# A helical minibinder against a bacterial UPF0102 protein

The target is the bacterial UPF0102 protein SAMN02745883_00170: MKNKELGDLGEKLAVEYIEDKGYKIVEKNFRCKFGEIDIIAKNDNFYIFIEVKTRKSLNFGRPIESITKNKINHITKTIFYYLNKNNIKNYNIRIDAVEIIIKDFKNYIINHIPNIYLY

The starting binder has 79 residues: NAILRNLRLKLRLIANVNADDDEELQQALREFARDIARRIRELREEGDPEESREAVQSLKQFAYAQFPEPVREVFEELQ

This is the structural model for those sequences.
């Protein structure tokens, strides 16, 4: 499976997973001059900004990729831009990762990691 | 307390953002800081004593100079 097809599948699976959890998808693949966010979802008073990571499993997991300060900065600017552009007020926010590990055509694992930037 | 946890997340995000001269970013920073300030005022005025204390302590954990200029302008209005 080519990298683009793998990423497209991973995003589709992540959207389905988030919807199955009861969240409403507000935006997919939001981009602005500061960066991008793969999925923006919400429930009553909570906006959830989701990074989707898709990879192929090779038996052993890869080392946990560290999140650089520069990447956090770009995601943060993108969140601020989104909230201001849409005049969103009186909100709680959360930043999550959804990891999709695809072993083959029909075998995948979804690993949902809430609150990825609190530490 | 979910309100305090979210306040702390917002403070950490805005304290660590690198400001630049982009007008849209500057405005977004001001609006995000106003949301933080509003929540701190609400907790000081309407929170129970522990919530009020924790809200003030959450802001005081950051050196004022860490905040981007538009954020400092907003937070000066708190005091």
């Amino acid at each position: 499976m080519k990298n683009k097809e793998l990423g497209d599948l991973g995003e589709k699976l992540a959207v389905e997973y988030i919807e199955d959890k009861g969240y409403k998808i507000v935006e997919k693949n939001f981009r602005c001059k500061f960066g991008e966010i793969d999925i923006i979802a919400k429930n009553d008073n909570f906006y959830i900004f989701i990074e989707v990571k898709t990879r192929k499993s090779l038996n052993f997991g890869r080392p946990i990729e560290s999140i650089t300060k520069n990447k956090i900065n770009h995601i943060t600017k993108t969140i601020f831009y989104y909230l201001n552009k849409n005049n969103i007020k009186n909100y709680n926010i959360r930043i999550d990762a959804v990891e999709i590990i695809i072993k083959d055509f029909k075998n995948y694992i979804i690993n949902h990691i809430p609150n990825i930037y609190l530490y | 307390n979910a309100i305090l946890r979210n306040l702390r997340l917002k403070l950490r995000l805005i304290a660590n953002v690198n400001a630049d001269d982009d007008e849209e970013l500057q405005q977004a920073l001001r609006e995000f800081a106003r949301d933080i300030a509003r929540r701190i005022r609400e907790l000081r005025e309407e929170g129970d004593p522990e919530e009020s204390r924790e809200a003030v302590q959450s802001l005081k954990q950051f050196a004022y100079a860490q905040f981007p200029e538009p954020v400092r302008e907003v937070f000066e209005e708190l005091q």

The site on the target spans a helix bearing N73, T76, K77, F80, Y81, L83 and N84, strand residues including N92, I93 and I95, and loops carrying K33, F34, K89 to Y91 and I116 to Y119. The binder meets it with helices 1 and 2 and the loop between them.

Every structure and change in binding described here is computed; none is measured. Each step mutates the parent sequence, meaning the best design so far, and is compared with it.

## Helix 3 and the rim of helix 2

Step 1 makes Q61S in binder helix 3, where the glutamine has no lasting contact with the target. Our model estimates that binding is essentially unchanged. Serine also stays clear of the target, which probably explains the indifference. The parent sequence is kept.

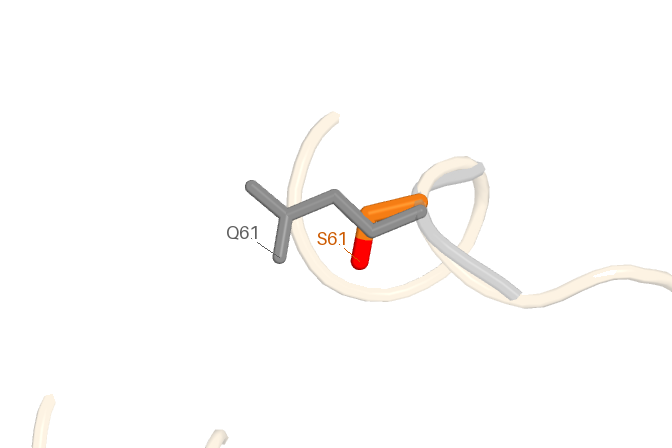
Q61S, with no target residue near enough to draw; close-ups show the old side chain in gray, the new one in orange and target residues in blue. The close-ups each come from a single predicted structure, whose polar contacts are dashed; the description keeps to bonds found in a majority of the models.

Step 2 makes E31S in helix 2, where the glutamate rests against target N84. The predicted direction of binding is upward, and the variant becomes the parent sequence. Serine only grazes N84, while binder R39 gains a hydrogen bond to target N92. The long acidic side chain seems dispensable, and the benefit may come indirectly, through how helix 2 settles.

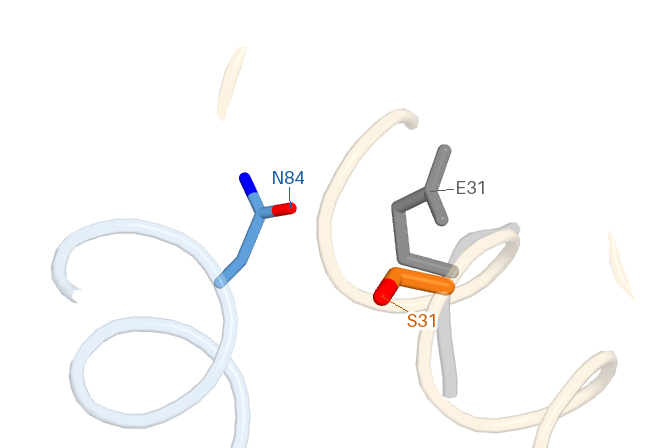
E31S beside target N84.

## Helix 1 and the aromatic center

Step 3 makes I14L in helix 1, where the isoleucine packs against target F80. The variant is predicted to perform worse than the parent sequence and is set aside. Leucine still meets F80, but binder R12 loses its hydrogen bond to the backbone of target L118, and binder R38 and R39 let go of target N90 and N92. Any cost seems to lie in these distant shifts, which the local contact does not explain.

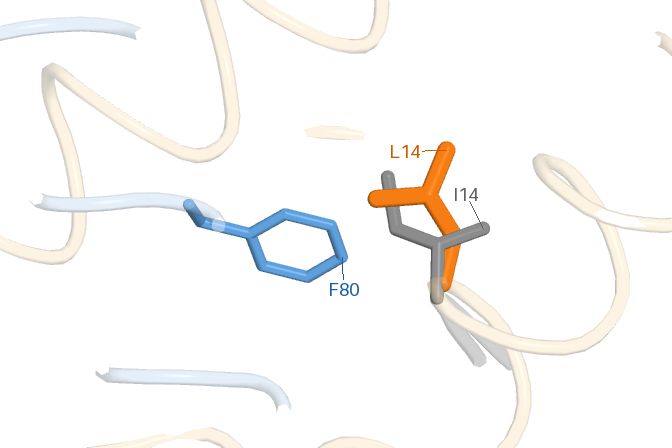
I14L beside target F80.

Step 4 makes N6L in helix 1. The asparagine lies against target N92 and hydrogen-bonds to the backbone of target I93. Our model estimates that the mutation diminishes binding, so it is not kept. Leucine touches target F46 and N92 but cannot make the hydrogen bond, and binder K10 loses contact with I93. An exposed strand backbone probably suits an amide better than a hydrocarbon.

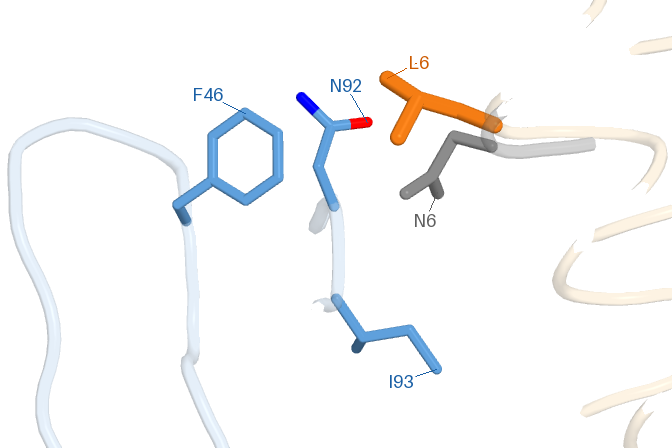
N6L with target F46, N92 and I93.

Step 5 combines N6R with L25V, F32L and R39H in helix 2. In the parent sequence, N6 bonds to the target strand, L25 contacts target F34 and K77, F32 nestles among target F80, L83, Y91 and I93, and R39 bonds to target N92. Predicted binding falls sharply, and the variant is discarded. It has no reliable modelled placement, so its contacts cannot be read. Shrinking two hydrophobic side chains while replacing two hydrogen-bonding ones may remove too much, but no single mutation can be blamed.

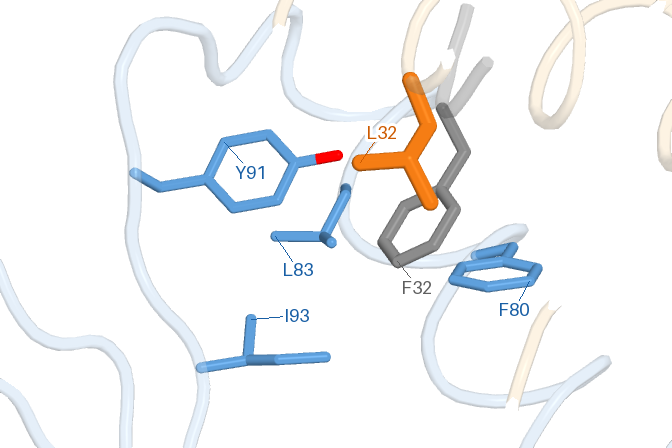
F32L with target F80, L83, Y91 and I93.

Step 6 combines N16I in helix 1 with E24D, F32W and R38F in helix 2. N16 brushes target N73, E24 forms a salt bridge with target K33, F32 occupies the hydrophobic center, and R38 hydrogen-bonds to target N90. The variant is predicted to perform far worse than the parent sequence, which stands. Binder I16 reaches target I72 and D24 keeps the salt bridge, but F38 loses the bond to N90, and both W32 and K10 lose target Y91. The larger ring may fit poorly, though its effect is not isolated.

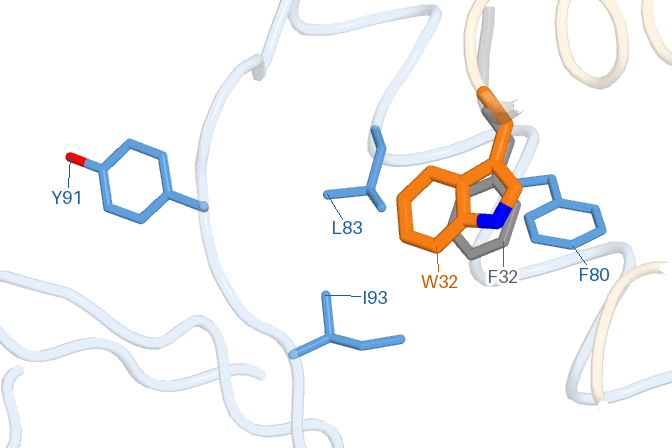
F32W with target F80, L83, Y91 and I93.

## The target's N90 loop and C-terminal tail

Step 7 makes R39S, replacing the helix 2 arginine that hydrogen-bonds to target N92. Our model estimates diminished binding, and the mutation is dropped. Serine makes no steady contact, presumably because it is too short. New interactions of binder D20 with target K77 and binder D35 with the target N90 backbone apparently do not compensate.

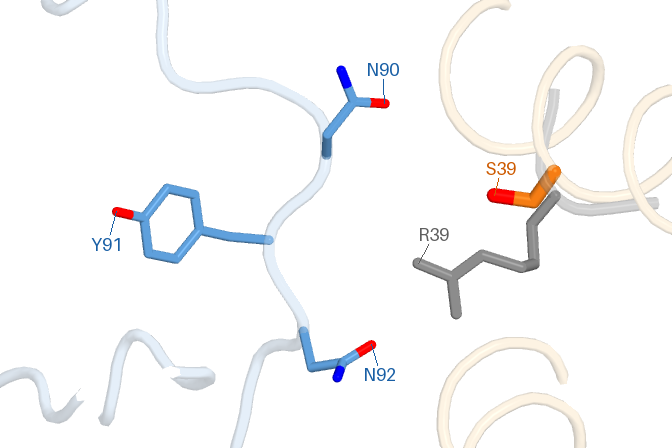
R39S with target N90, Y91 and N92.

Step 8 combines L9F and N16R in helix 1 with L25M and Q27D in helix 2. L9 lies on target I93 and L118, L25 contacts target F34 and K77, and N16 and Q27 merely skim target N73 and N84, respectively. Predicted binding moves upward, and all four mutations enter the parent sequence.

Binder F9 keeps the leucine's partners and adds target I95 and Y117, while R16 lies against target Y119 and hydrogen-bonds to its backbone. M25 and D27 behave much like their predecessors. Binder D20 and D35 gain polar links to target K77 and N90, and R39 loses its bond to target N92. Fuller coverage of the hydrophobic strand and tail is a plausible reason for the gain, but the credit belongs to the set.

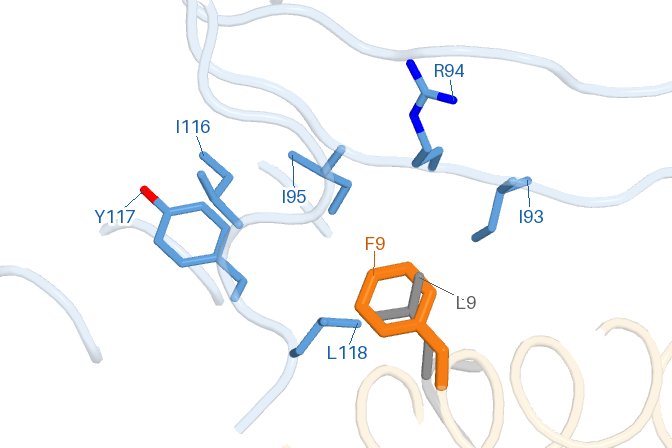
L9F with target I93, R94, I95, I116, Y117 and L118.

Step 9 makes R39T, at an arginine that now only grazes target N90. The variant is predicted to perform on par with the parent sequence, which is retained. Threonine has no lasting contact, and binder R16 loses its bond to target Y119 at no evident cost. Together with step 7, this suggests that R39 matters when it reaches target N92 and is otherwise expendable.

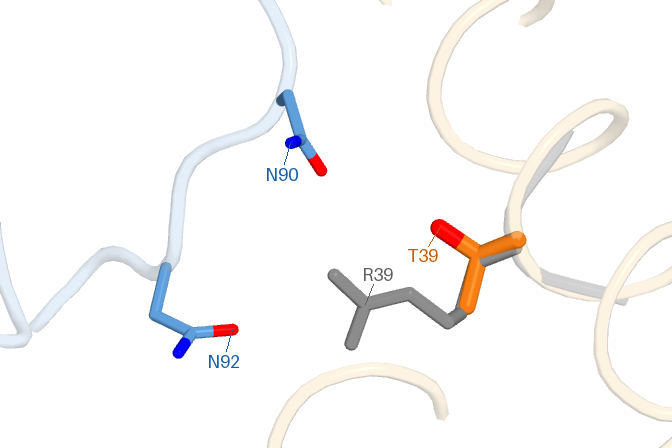
R39T near target N90 and N92.

Step 10 makes D35G in helix 2. The aspartate hydrogen-bonds to the backbone of target N90 and rests against target Y91. Our model estimates no real change in binding, so the parent sequence stays. Glycine gives up both interactions. They may be worth little because, at an exposed edge, water competes well for polar groups.

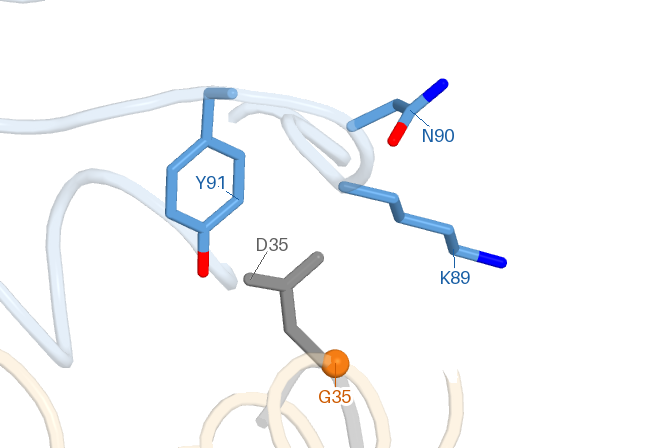
D35G near target K89, N90 and Y91.

## The hydrophobic floor and its margins

Step 11 combines L13E and R16M in helix 1 with A28S and F32I in helix 2. L13 packs against target T76 and I95, R16 holds target Y119, A28 sits against target F80 and N84, and F32 fills the center. Predicted binding drops steeply, and the variant is set aside. Binder E13 hydrogen-bonds to T76 and touches F80 but loses I95. M16 leaves Y119, S28 keeps its neighbors, and I32 loses target Y91 and I93. Binder F9 and R12 also release target L118. A charge in a hydrophobic patch and thinner packing could both contribute.

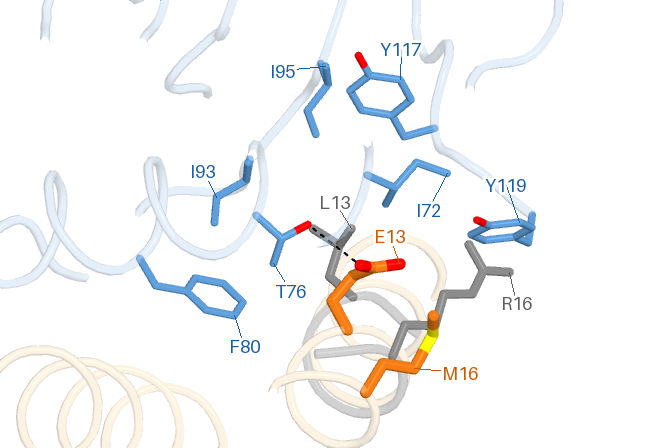
L13E and R16M with target I72, T76, F80, I93, I95, Y117 and Y119.

Step 12 makes N1M at the binder's N-terminus, where the asparagine has no steady target contact. The variant is predicted to perform far worse than the parent sequence and is not kept. Methionine makes no steady contact either, yet the binder is modelled in a different pose. The contacts do not explain this result.

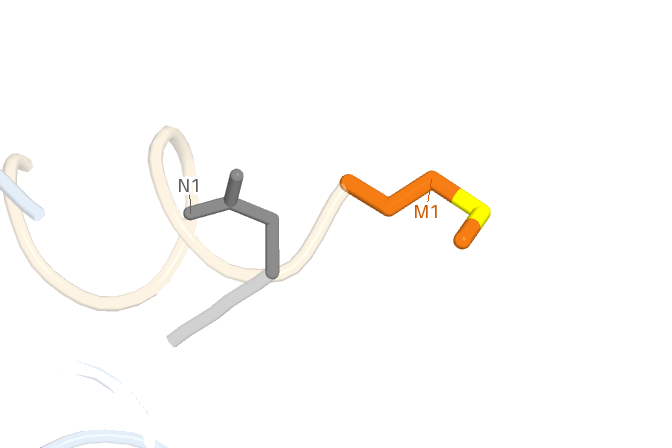
N1M, with the old binder laid onto the new pose and no target residue near enough to draw.

Step 13 makes D35W, again replacing the aspartate that contacts target N90 and Y91. Our model estimates a large loss of binding, and the mutation is dropped. Tryptophan lies against target K89 and N90, while binder R12 loses its bond to target L118 and binder N18 and D20 pack less against the target helix. Since glycine is tolerated here, the likely problem is added bulk nudging the binder out of position.

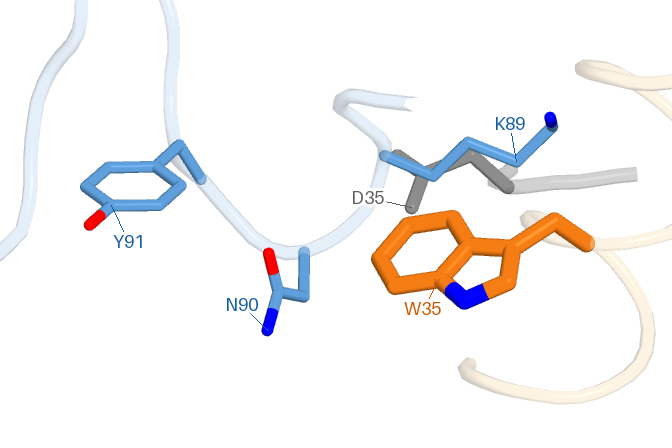
D35W with target K89, N90 and Y91.

## The connecting loop and the target helix

Step 14 combines N18R in the binder's loop, D27E in helix 2, and S58A and Q61S in helix 3. N18 touches target N73 and bonds to it through the backbone, D27 skims target N84, and the helix 3 residues have no lasting contacts. Predicted binding stays about level, and the parent sequence remains. Binder R18 keeps the N73 interactions and adds a hydrogen bond to target N70, while the other three positions stay peripheral. A backbone bond can survive a side-chain swap, which may explain the tolerance.

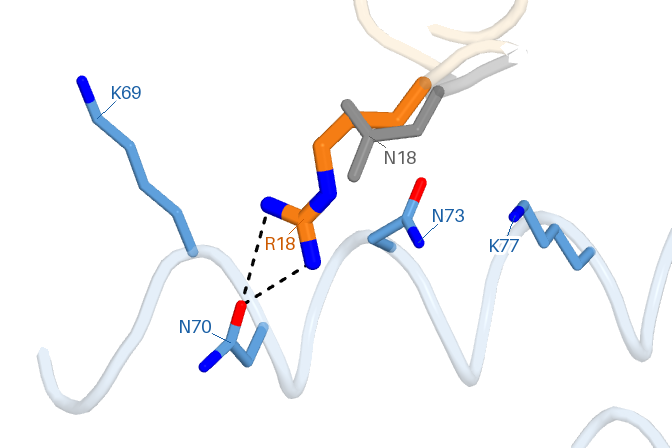
N18R with target K69, N70, N73 and K77.

Step 15 makes I14L in the current parent sequence, where the isoleucine still rests on target F80. The variant is predicted to perform on par with the parent sequence and is not adopted. Leucine keeps F80, binder L13 trades target I95 for F80, and binder M25 also reaches F80. Unlike in step 3, binder R12 keeps its bond to target L118. The effect of this swap seems to depend on the surrounding sequence.

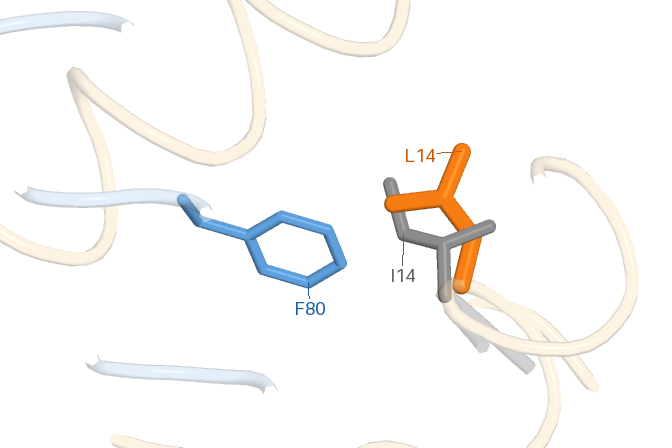
I14L beside target F80.

## Helix 1 along the target strand

Step 16 combines F9Q and L13F in helix 1 with D27N and S31A in helix 2. F9 covers target I93, I95, Y117 and L118, L13 meets target T76 and I95, and D27 and S31 lie by target N84. Our model estimates greatly diminished binding, and the variant is discarded. It yields no trustworthy pose. A polar group at position 9 and extra bulk at 13 are plausible causes, though neither is tested alone.

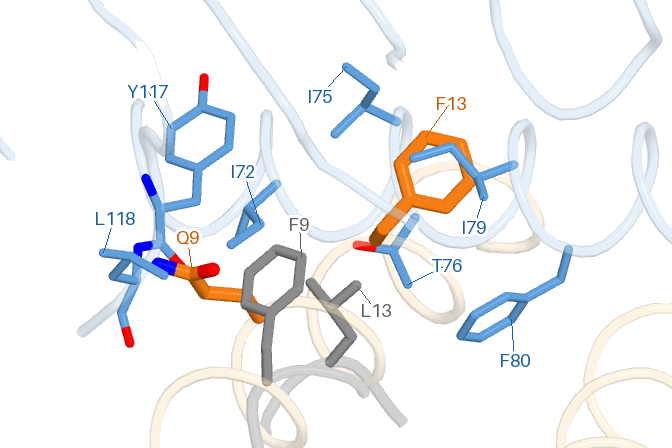
L13F and F9Q, with the variant laid onto the earlier design's pose near target I72, I75, T76, I79, F80, Y117 and L118.

Step 17 combines F9L and K10A in helix 1 with S31V and F32L in helix 2. F9 and F32 make their broad hydrophobic contacts, S31 touches target N84, and K10 lies along target Y91 and I93 while hydrogen-bonding to the Y91 backbone. Predicted binding turns sharply downward, so the parent sequence stands. Binder L9 retains only target I93 and Y117, L32 retains only target F80, V31 barely reaches N84, and A10 has no steady contact. Shortening several side chains that converge on target I93 probably leaves it poorly covered.

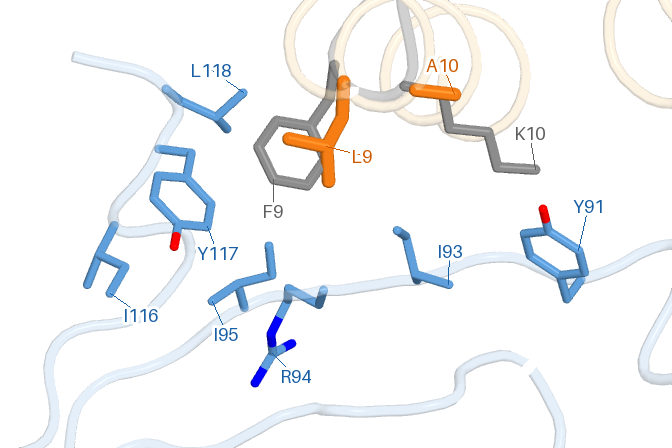
F9L and K10A with target Y91, I93, R94, I95, I116, Y117 and L118.

## What the site asks of a binder

The best design comes from step 8 and carries L9F, N16R, L25M, Q27D and E31S. It is predicted to bind better than the start, with a confidently modelled interface.

Its sequence is: NAILRNLRFKLRLIARVNADDDEEMQDALRSFARDIARRIRELREEGDPEESREAVQSLKQFAYAQFPEPVREVFEELQ

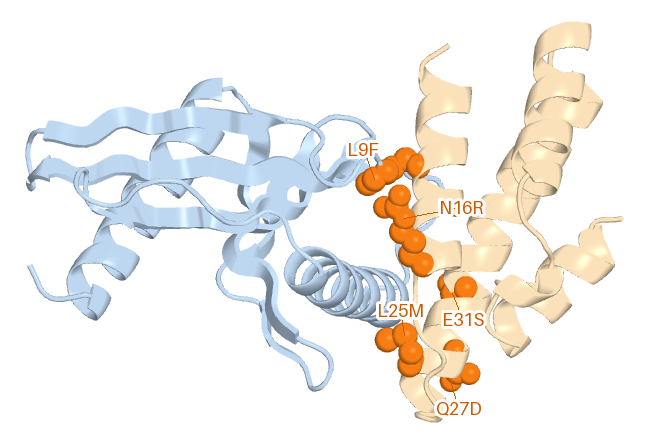
The final complex, with the target in pale blue, the binder in pale orange and side chains that differ from the start as orange spheres.

The predictions favor close hydrophobic coverage of target F80, I93, I95 and the tail. Phenylalanines at binder positions 9 and 32 provide much of it, supported by aliphatic residues at 13, 14, 17, 25, 28 and 29. Every variant replacing F9, L13 or F32 is predicted to bind far worse, although each carries other mutations too.

Around this center, the predictions favor polar side chains that reach the target backbone: binder N6 to I93, K10 to Y91, R12 to L118 and, less certainly, R16 to Y119. Of these, only N6 is tested alone. The acidic binder residues D20, D22 and E24 complement target K77 and K33, but are never stripped of their charge.

At the rim, the predictions favor serine over glutamate at binder position 31, tolerate glycine at 35, and favor arginine at 39 only when it reaches target N92. They argue against leucine at 6, great bulk at 35 and, for unexplained reasons, methionine at 1, and they caution against combinations that thin the hydrophobic center or put polar groups into it.